Mutating a minibinder against dihydroneopterin triphosphate diphosphatase

The target was dihydroneopterin triphosphate diphosphatase from Pseudomonadota: MLKRPVSVLVVIITETGDAAIMQRADDDQFWQSVTGSVESGEDIESAAIRELAEETGLTPKMGRWINMNHSVCYTIRPQWRHRYPSGVVTNTEHWFALVLPKTVPLKLAPLEHLDYRWLTASQAQSQCSSASNAKAIQRLLDSM

Starting binder: NHHHLPGFSEEEKEELKDILAEIVDRLAEEIKANGNGDEETLRKYHIFLKLHSHYFGSLLPPKN

Folding the sequences together gives this model.
């Protein structure tokens, strides 16, 4: 099924400055925050909440839920271009965050992610695999 | 996404791509049917998923 070129990113961070990143099941070296496509008929914030729950088991009420009111456009990586309609080469990503009081265990979706780490926000920025992901973490930190 | 498969024709590469995708789909269906259950099946799923991703592109939902 072909994907819409609209997605969400949810940065998960604690009040003490630890951030969670997850290891993709299709690439051991690809670490990321929560992310996924906005589905047909779904509003963007609802997609962020859905992806958060599906990938981590977390809900907005566990912390401070933030719509960062920011989006970026990026070039779709070659390994995912076949998932989009012909001629689609960019995706628009909308940023959200969940700020938790402290680190918690995540309940991963094992078909999608193998493992996760709680790291300092600085370490998470350097270890996550996407530039937009690192920038979203920095933007959140700058607002705190 | 231009990793080489030396010794394979373009037709053989296309066939291998389809075979791997079929294996991944079958393993994913087994895992769903068993409630994420069998650890050995999950391990095989990850192996073939990574192999397909490395040579032919990702079968997972698109992500950044």
């Amino acid at each position: 099924m072909l994907k819409r070129p609209v997605s969400v990113l949810v940065v998960i961070i604690t009040e003490t400055g630890d951030a969670a990143i997850m290891q993709r099941a299709d690439d051991d070296q690809f670490w990321q925050s929560v992310t996924g496509s906005v589905e047909s008929g779904e509003d963007i914030e609802s997609a962020a909440i859905r992806e958060l729950a599906e990938e981590t088991g977390l809900t907005p009420k566990m912390g401070r839920w933030i719509n960062m009111n920011h989006s970026v456009c990026y070039t779709i990586r070659p390994q995912w271009r076949h998932r989009y309609p012909s001629g689609v080469v960019t995706n628009t990503e909308h940023w959200f965050a969940l700020v938790l009081p402290k680190t918690v265990p995540l309940k991963l979706a094992p078909l999608e992610h193998l493992d996760y780490r709680w790291l300092t926000a600085s370490q998470a920025q350097s270890q996550c695999s996407s530039a937009s992901n690192a920038k979203a973490i920095q933007r959140l930190l700058d607002s705190m | 996404n231009h990793h080489h498969l030396p010794g394979f024709s373009e037709e053989e590469k296309e066939e291998l791509k389809d075979i791997l995708a079929e294996i991944v789909d079958r393993l994913a269906e087994e895992i769903k049917a068993n409630g994420n259950g069998d650890e050995e099946t999950l391990r095989k799923y990850h192996i073939f998923l990574k192999l397909h991703s490395h040579y032919f592109g990702s079968l997972l939902p698109p992500k950044n």

None of these binders was made or tested, and all structures and binding effects are predictions.

In the model, the first mutation, Asn1Gln, appeared to leave binding no better or worse. The binder's terminal asparagine had no steady contact, and the longer glutamine only grazed target Gln79. The starting design remained the parent.

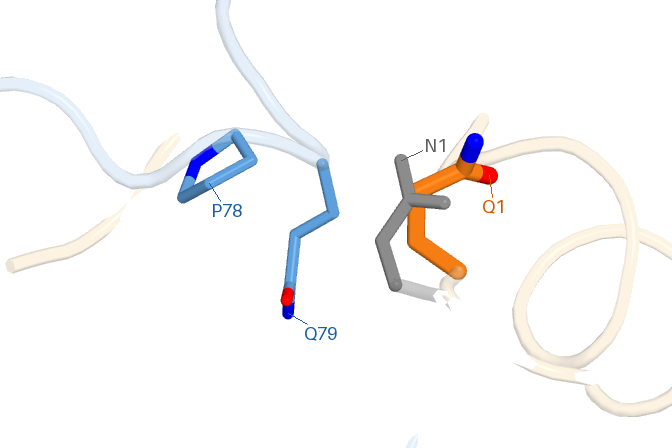
Asn1Gln near target Pro78 and Gln79, with the old side chain gray, the new one orange and target residues blue. Only one of the repeated predictions is pictured each time, with dashes for its possible hydrogen bonds; the discussion ignores those that don't recur across predictions.

Introducing Leu59Trp/Pro62Met/Asn64Ser decreased predicted affinity. In the binder's tail, Pro62 had packed against target Lys3, Trp80, Arg83 and Tyr84, whereas methionine reached only Trp80. Ser64 lost asparagine's hydrogen bond to target Ser132, while Trp59 kept a backbone hydrogen bond to target Arg83. Either loss could have mattered, and the parent was kept.

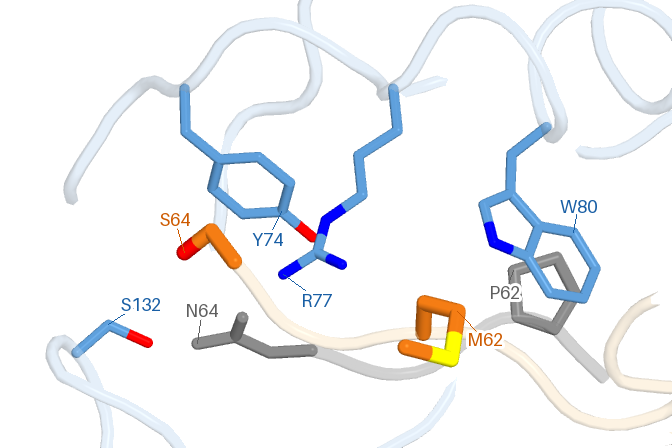
Asn64Ser and Pro62Met near target Tyr74, Arg77, Trp80 and Ser132, with the old binder overlaid on the new pose.

Computationally, the binder carrying Lys63Pro bound more favorably than the parent. The lysine had placed a positive charge beside target Arg24. Proline still packed against that arginine and added the target's aromatic Phe30 and Trp80. Relieving repulsion, burying nonpolar surface and stiffening the tail may all have helped. This design became the parent.

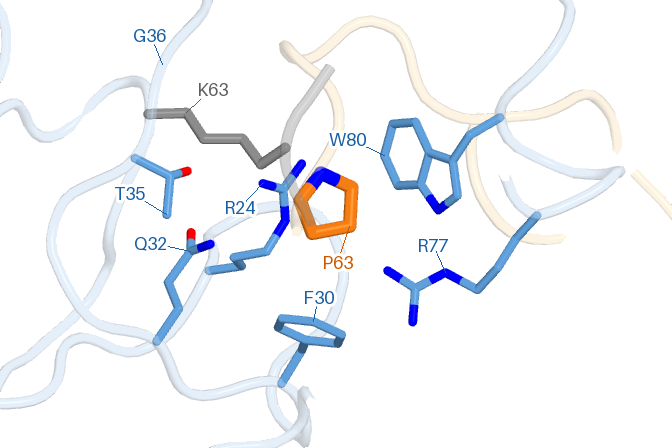
Lys63Pro near target Arg24, Phe30 and Trp80.

The sequence containing Ala28Gly/Leu59Ile/Pro62Asp was predicted to bind much more loosely. Glycine, which tends to destabilize helices, gave up most of alanine's contact with target Leu111 in the binder's first helix. Position 59 only brushed target Arg83 with either residue. Asp62 formed a salt bridge to target Lys3 and a hydrogen bond to Tyr84, but no longer packed on Arg83. Attractive new polar contacts did not guarantee a better design.

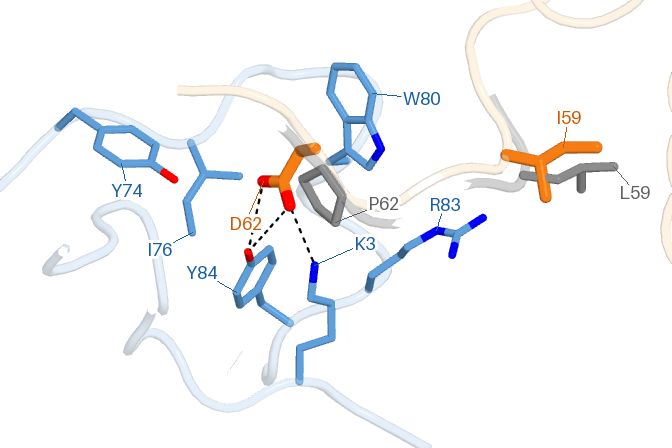
Pro62Asp and Leu59Ile near target Lys3, Trp80, Arg83 and Tyr84.

In the model, Ala28Ser/Leu42Ala/Ser58Asn appeared to leave the binder far worse at binding, with no reliable placement on the target. In the parent, Ala28 and Leu42 had covered target Leu111 and Pro110, and Ser58 had hydrogen-bonded to target Asp26. Making one nonpolar contact polar and shrinking another may have weakened the helices' grip, though no mutation could be blamed individually.

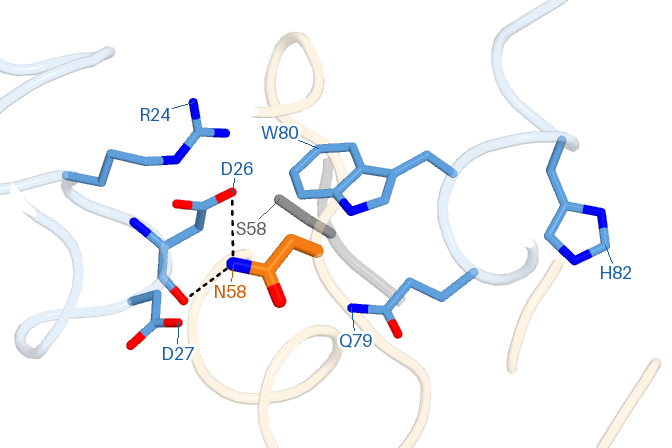
Ser58Asn near target Asp26, Trp80 and His82.

Introducing Tyr45Lys/Leu60Ala/Asn64His sharply decreased predicted affinity and left the binding arrangement uncertain. Tyr45, in the binder's second helix, had both packed on target Leu111 and hydrogen-bonded to its backbone. Leu60 had rested on target Ala25, Asp26 and Glu112, and the parent's Asn64 had hydrogen-bonded to target Arg77, Glu93, Ser130 and Ser132. Several anchors were therefore altered at once.

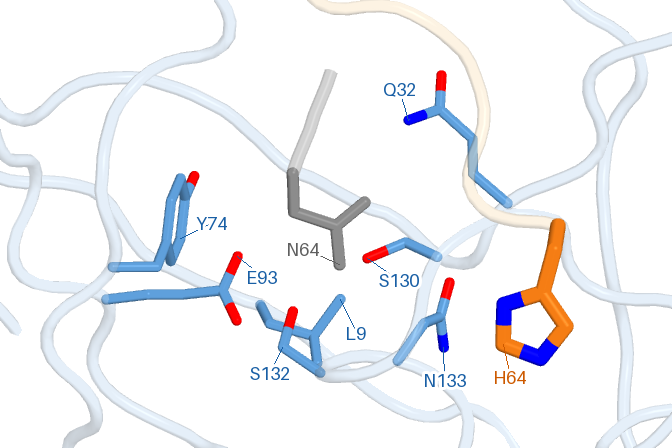
Asn64His overlaid on the earlier pose, near target Tyr74, Glu93, Ser130 and Ser132.

Computationally, the binder carrying Lys32Phe/Tyr45Trp/Leu60Ala compared very unfavorably with the parent, and its position could not be trusted. Lys32 and Tyr45 had both packed on target Leu111, so bulkier rings may have crowded that spot. Alanine would also offer less packing at position 60, and these explanations could not be separated.

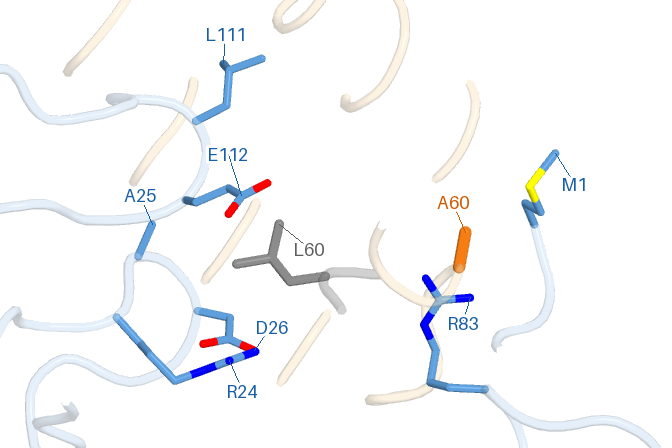
Leu60Ala overlaid on the earlier pose, near target Ala25, Asp26 and Glu112.

The sequence containing His2Phe was predicted to bind about as tightly as the parent. Histidine had made no lasting contact, while phenylalanine packed against target Gln79. This extra contact from the binder's N-terminal loop apparently added little, and the mutation was not carried forward.

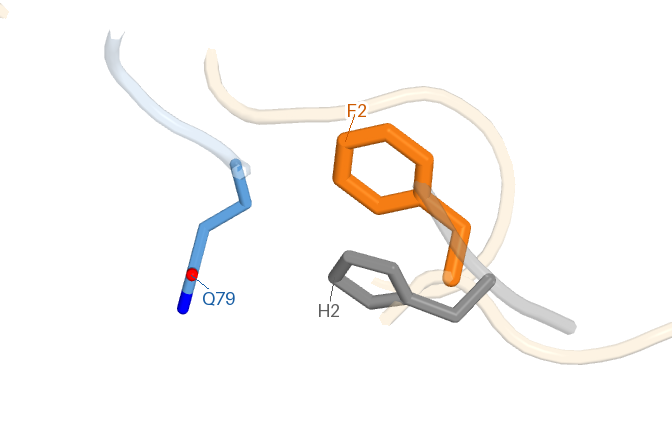
His2Phe beside target Gln79.

In the model, Leu42Lys/Leu60Val/Asn64Asp appeared to make binding much worse, and no dependable complex emerged. Lysine put a charge where leucine had covered target Pro110, and valine shortened the side chain beside target Ala25. Aspartate lacks asparagine's hydrogen-bond-donating amide and might have been repelled by target Glu93. Any of these could have contributed.

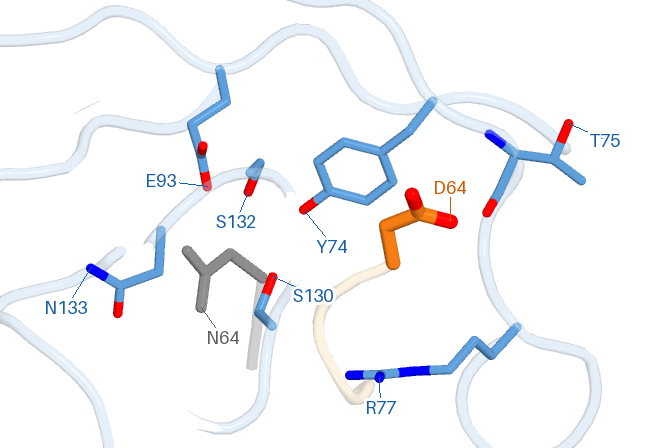
Asn64Asp overlaid on the earlier pose, near target Arg77, Glu93, Ser130 and Ser132.

Introducing Leu42Ile/Leu49Ser/Ser58Tyr greatly lowered predicted affinity, again without a credible placement. Isoleucine changed the shape of the side chain facing target Pro110, and serine removed most of the one that had packed on target Ala25 and Asp26. Tyrosine may also have been too large for Ser58's place against target Asp26 and Trp80.

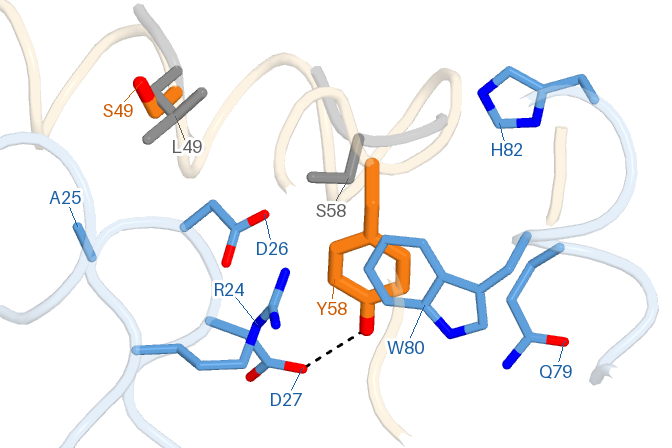
Ser58Tyr and Leu49Ser near target Ala25, Asp26 and Trp80.

Computationally, the binder carrying Asn64Phe bound far less favorably than the parent. Phenylalanine packed on target Tyr74, but the hydrogen bonds to target Arg77, Glu93, Ser130 and Ser132 disappeared. Because this mutation came alone, it offered direct evidence that the polar site suited a small amide better than an aromatic ring.

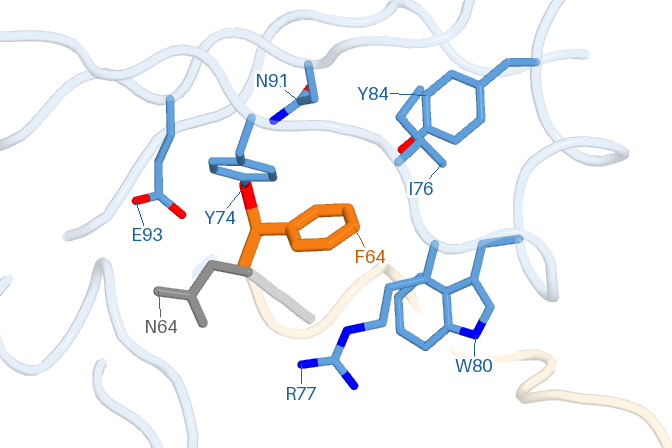
Asn64Phe near target Tyr74, Arg77 and Glu93.

The sequence containing Pro62Phe was predicted to bind more loosely. Despite its size, phenylalanine packed only on target Trp80, losing proline's contacts with Lys3, Arg83 and Tyr84. The methionine tried earlier had shown the same pattern, suggesting that hydrophobic bulk could not substitute for proline's shape.

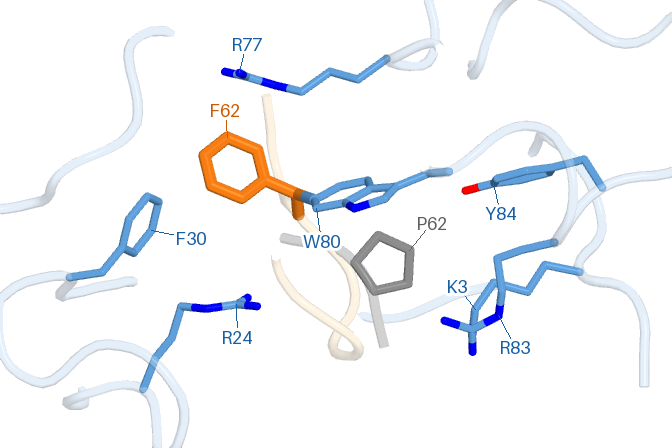
Pro62Phe near target Lys3, Trp80, Arg83 and Tyr84.

In the model, Pro62Ala appeared to leave the binder worse at binding. Alanine lost proline's packing and merely skimmed target Arg24 and Tyr74. With both larger and smaller replacements faring poorly, proline's compact ring and constrained backbone were the likely source of its advantage.

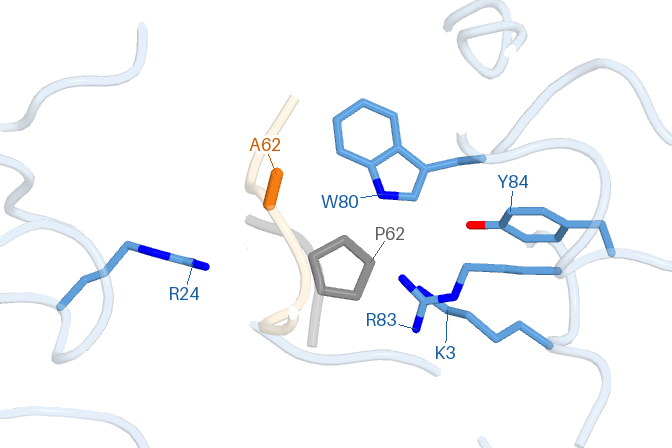
Pro62Ala near target Arg24, Trp80, Arg83 and Tyr84.

Introducing Leu42Val/Leu49Gln/Pro63Glu decreased predicted affinity steeply and left the complex poorly defined. Valine shortened the side chain facing target Pro110, and glutamine brought polarity to the contact with target Ala25. Glutamate might have paired with target Arg24, but it replaced the ring that had packed on Phe30 and Trp80. The Lys63Pro design remained the parent.

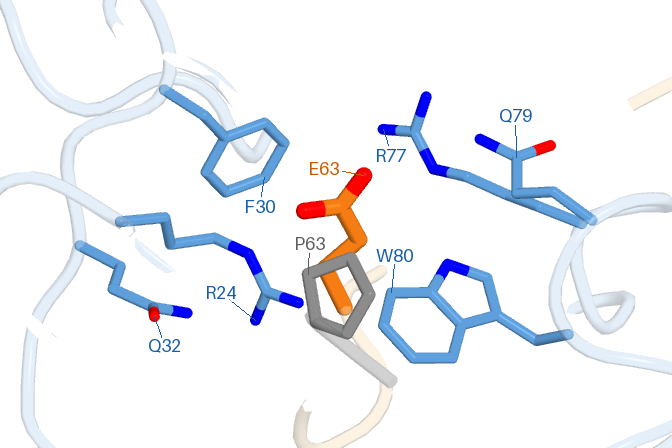
Pro63Glu near target Arg24, Phe30 and Trp80.

Computationally, the binder carrying Ile31Val/Ser53Lys/Leu60His bound more favorably than the parent. Val31 kept isoleucine's contact with target Leu111. Ser53, in the second helix, had scarcely reached target Asp26, whereas lysine packed on Asp27 and formed a salt bridge with it. His60 gave up leucine's packing and made backbone hydrogen bonds to target Arg24 and Asp26. Binder Lys50 meanwhile lost its salt bridge to target Asp28. The new charge pair was a plausible contributor, but no mutation was tested alone. All three were carried into the new parent.

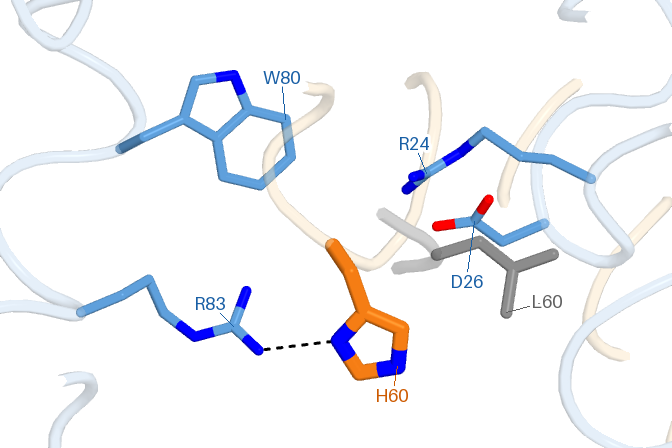
Leu60His near target Arg24, Asp26, Trp80 and Arg83, with the old binder overlaid on the new pose.

The sequence containing Asn1Gln/Glu39Lys/Leu59Asp was predicted to bind far more loosely, with no convincing placement. Binder Asn1 and Glu39 had lacked steady target contacts, and Leu59 had made only a backbone hydrogen bond to target Arg83. Asn1Gln had been neutral earlier, which pointed toward the charge changes, but the contacts did not explain the loss.

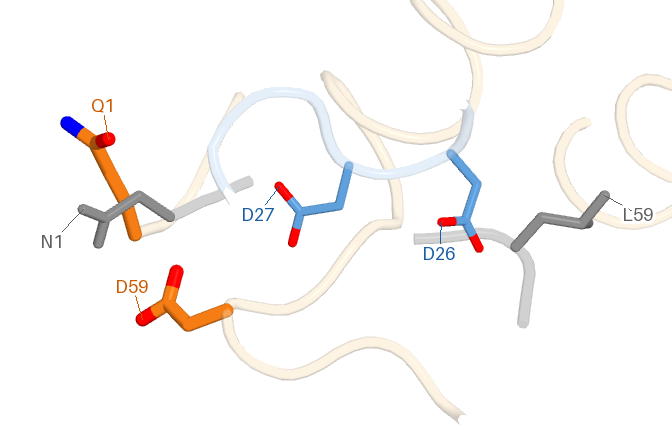
Leu59Asp and Asn1Gln overlaid on the earlier pose, with target Asp26 and Asp27.

The best design combined Ile31Val/Ser53Lys/Leu60His/Lys63Pro. It had a confidently modelled interface and was predicted to bind far better than the start.

Final binder: NHHHLPGFSEEEKEELKDILAEIVDRLAEEVKANGNGDEETLRKYHIFLKLHKHYFGSLHPPPN

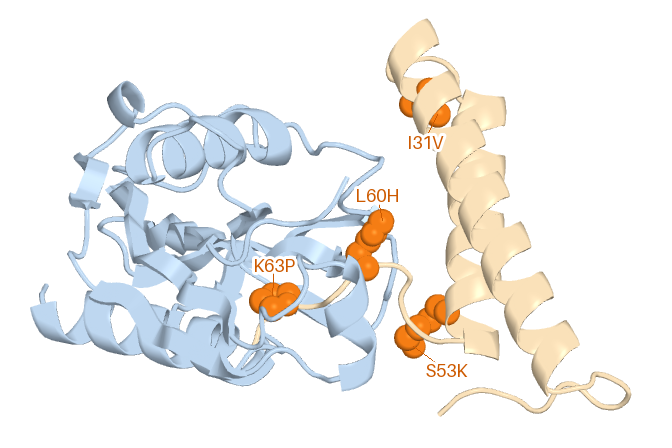
The final complex, with the target pale blue, the binder pale orange and side chains that differ from the start as orange spheres.

The predictions favored two helices gripping the target's Pro110 and Leu111 loop. Binder Ala28, Val31, Lys32 and Tyr45 surrounded Leu111, Asn36 and Leu42 covered Pro110, and Tyr45 and His46 hydrogen-bonded to the loop's backbone. Further along, Leu49 packed on target Ala25 and Asp26, and a positive side chain at 53 complemented target Asp27. Designs that altered positions 28, 42, 45 or 49 fared badly, although always with several mutations at once.

In the binder's tail, the predictions favored prolines at 62 and 63 against the target's Phe30 and Trp80 patch. They also preferred asparagine to phenylalanine at 64, though its hydrogen bonds were absent from the final model, where it packed on target Tyr74. Position 60 accepted histidine in the best combination, and mutating the first two residues brought no gain. The clearest things to avoid were lysine at 63 beside target Arg24, replacing Pro62, and an aromatic ring at 64.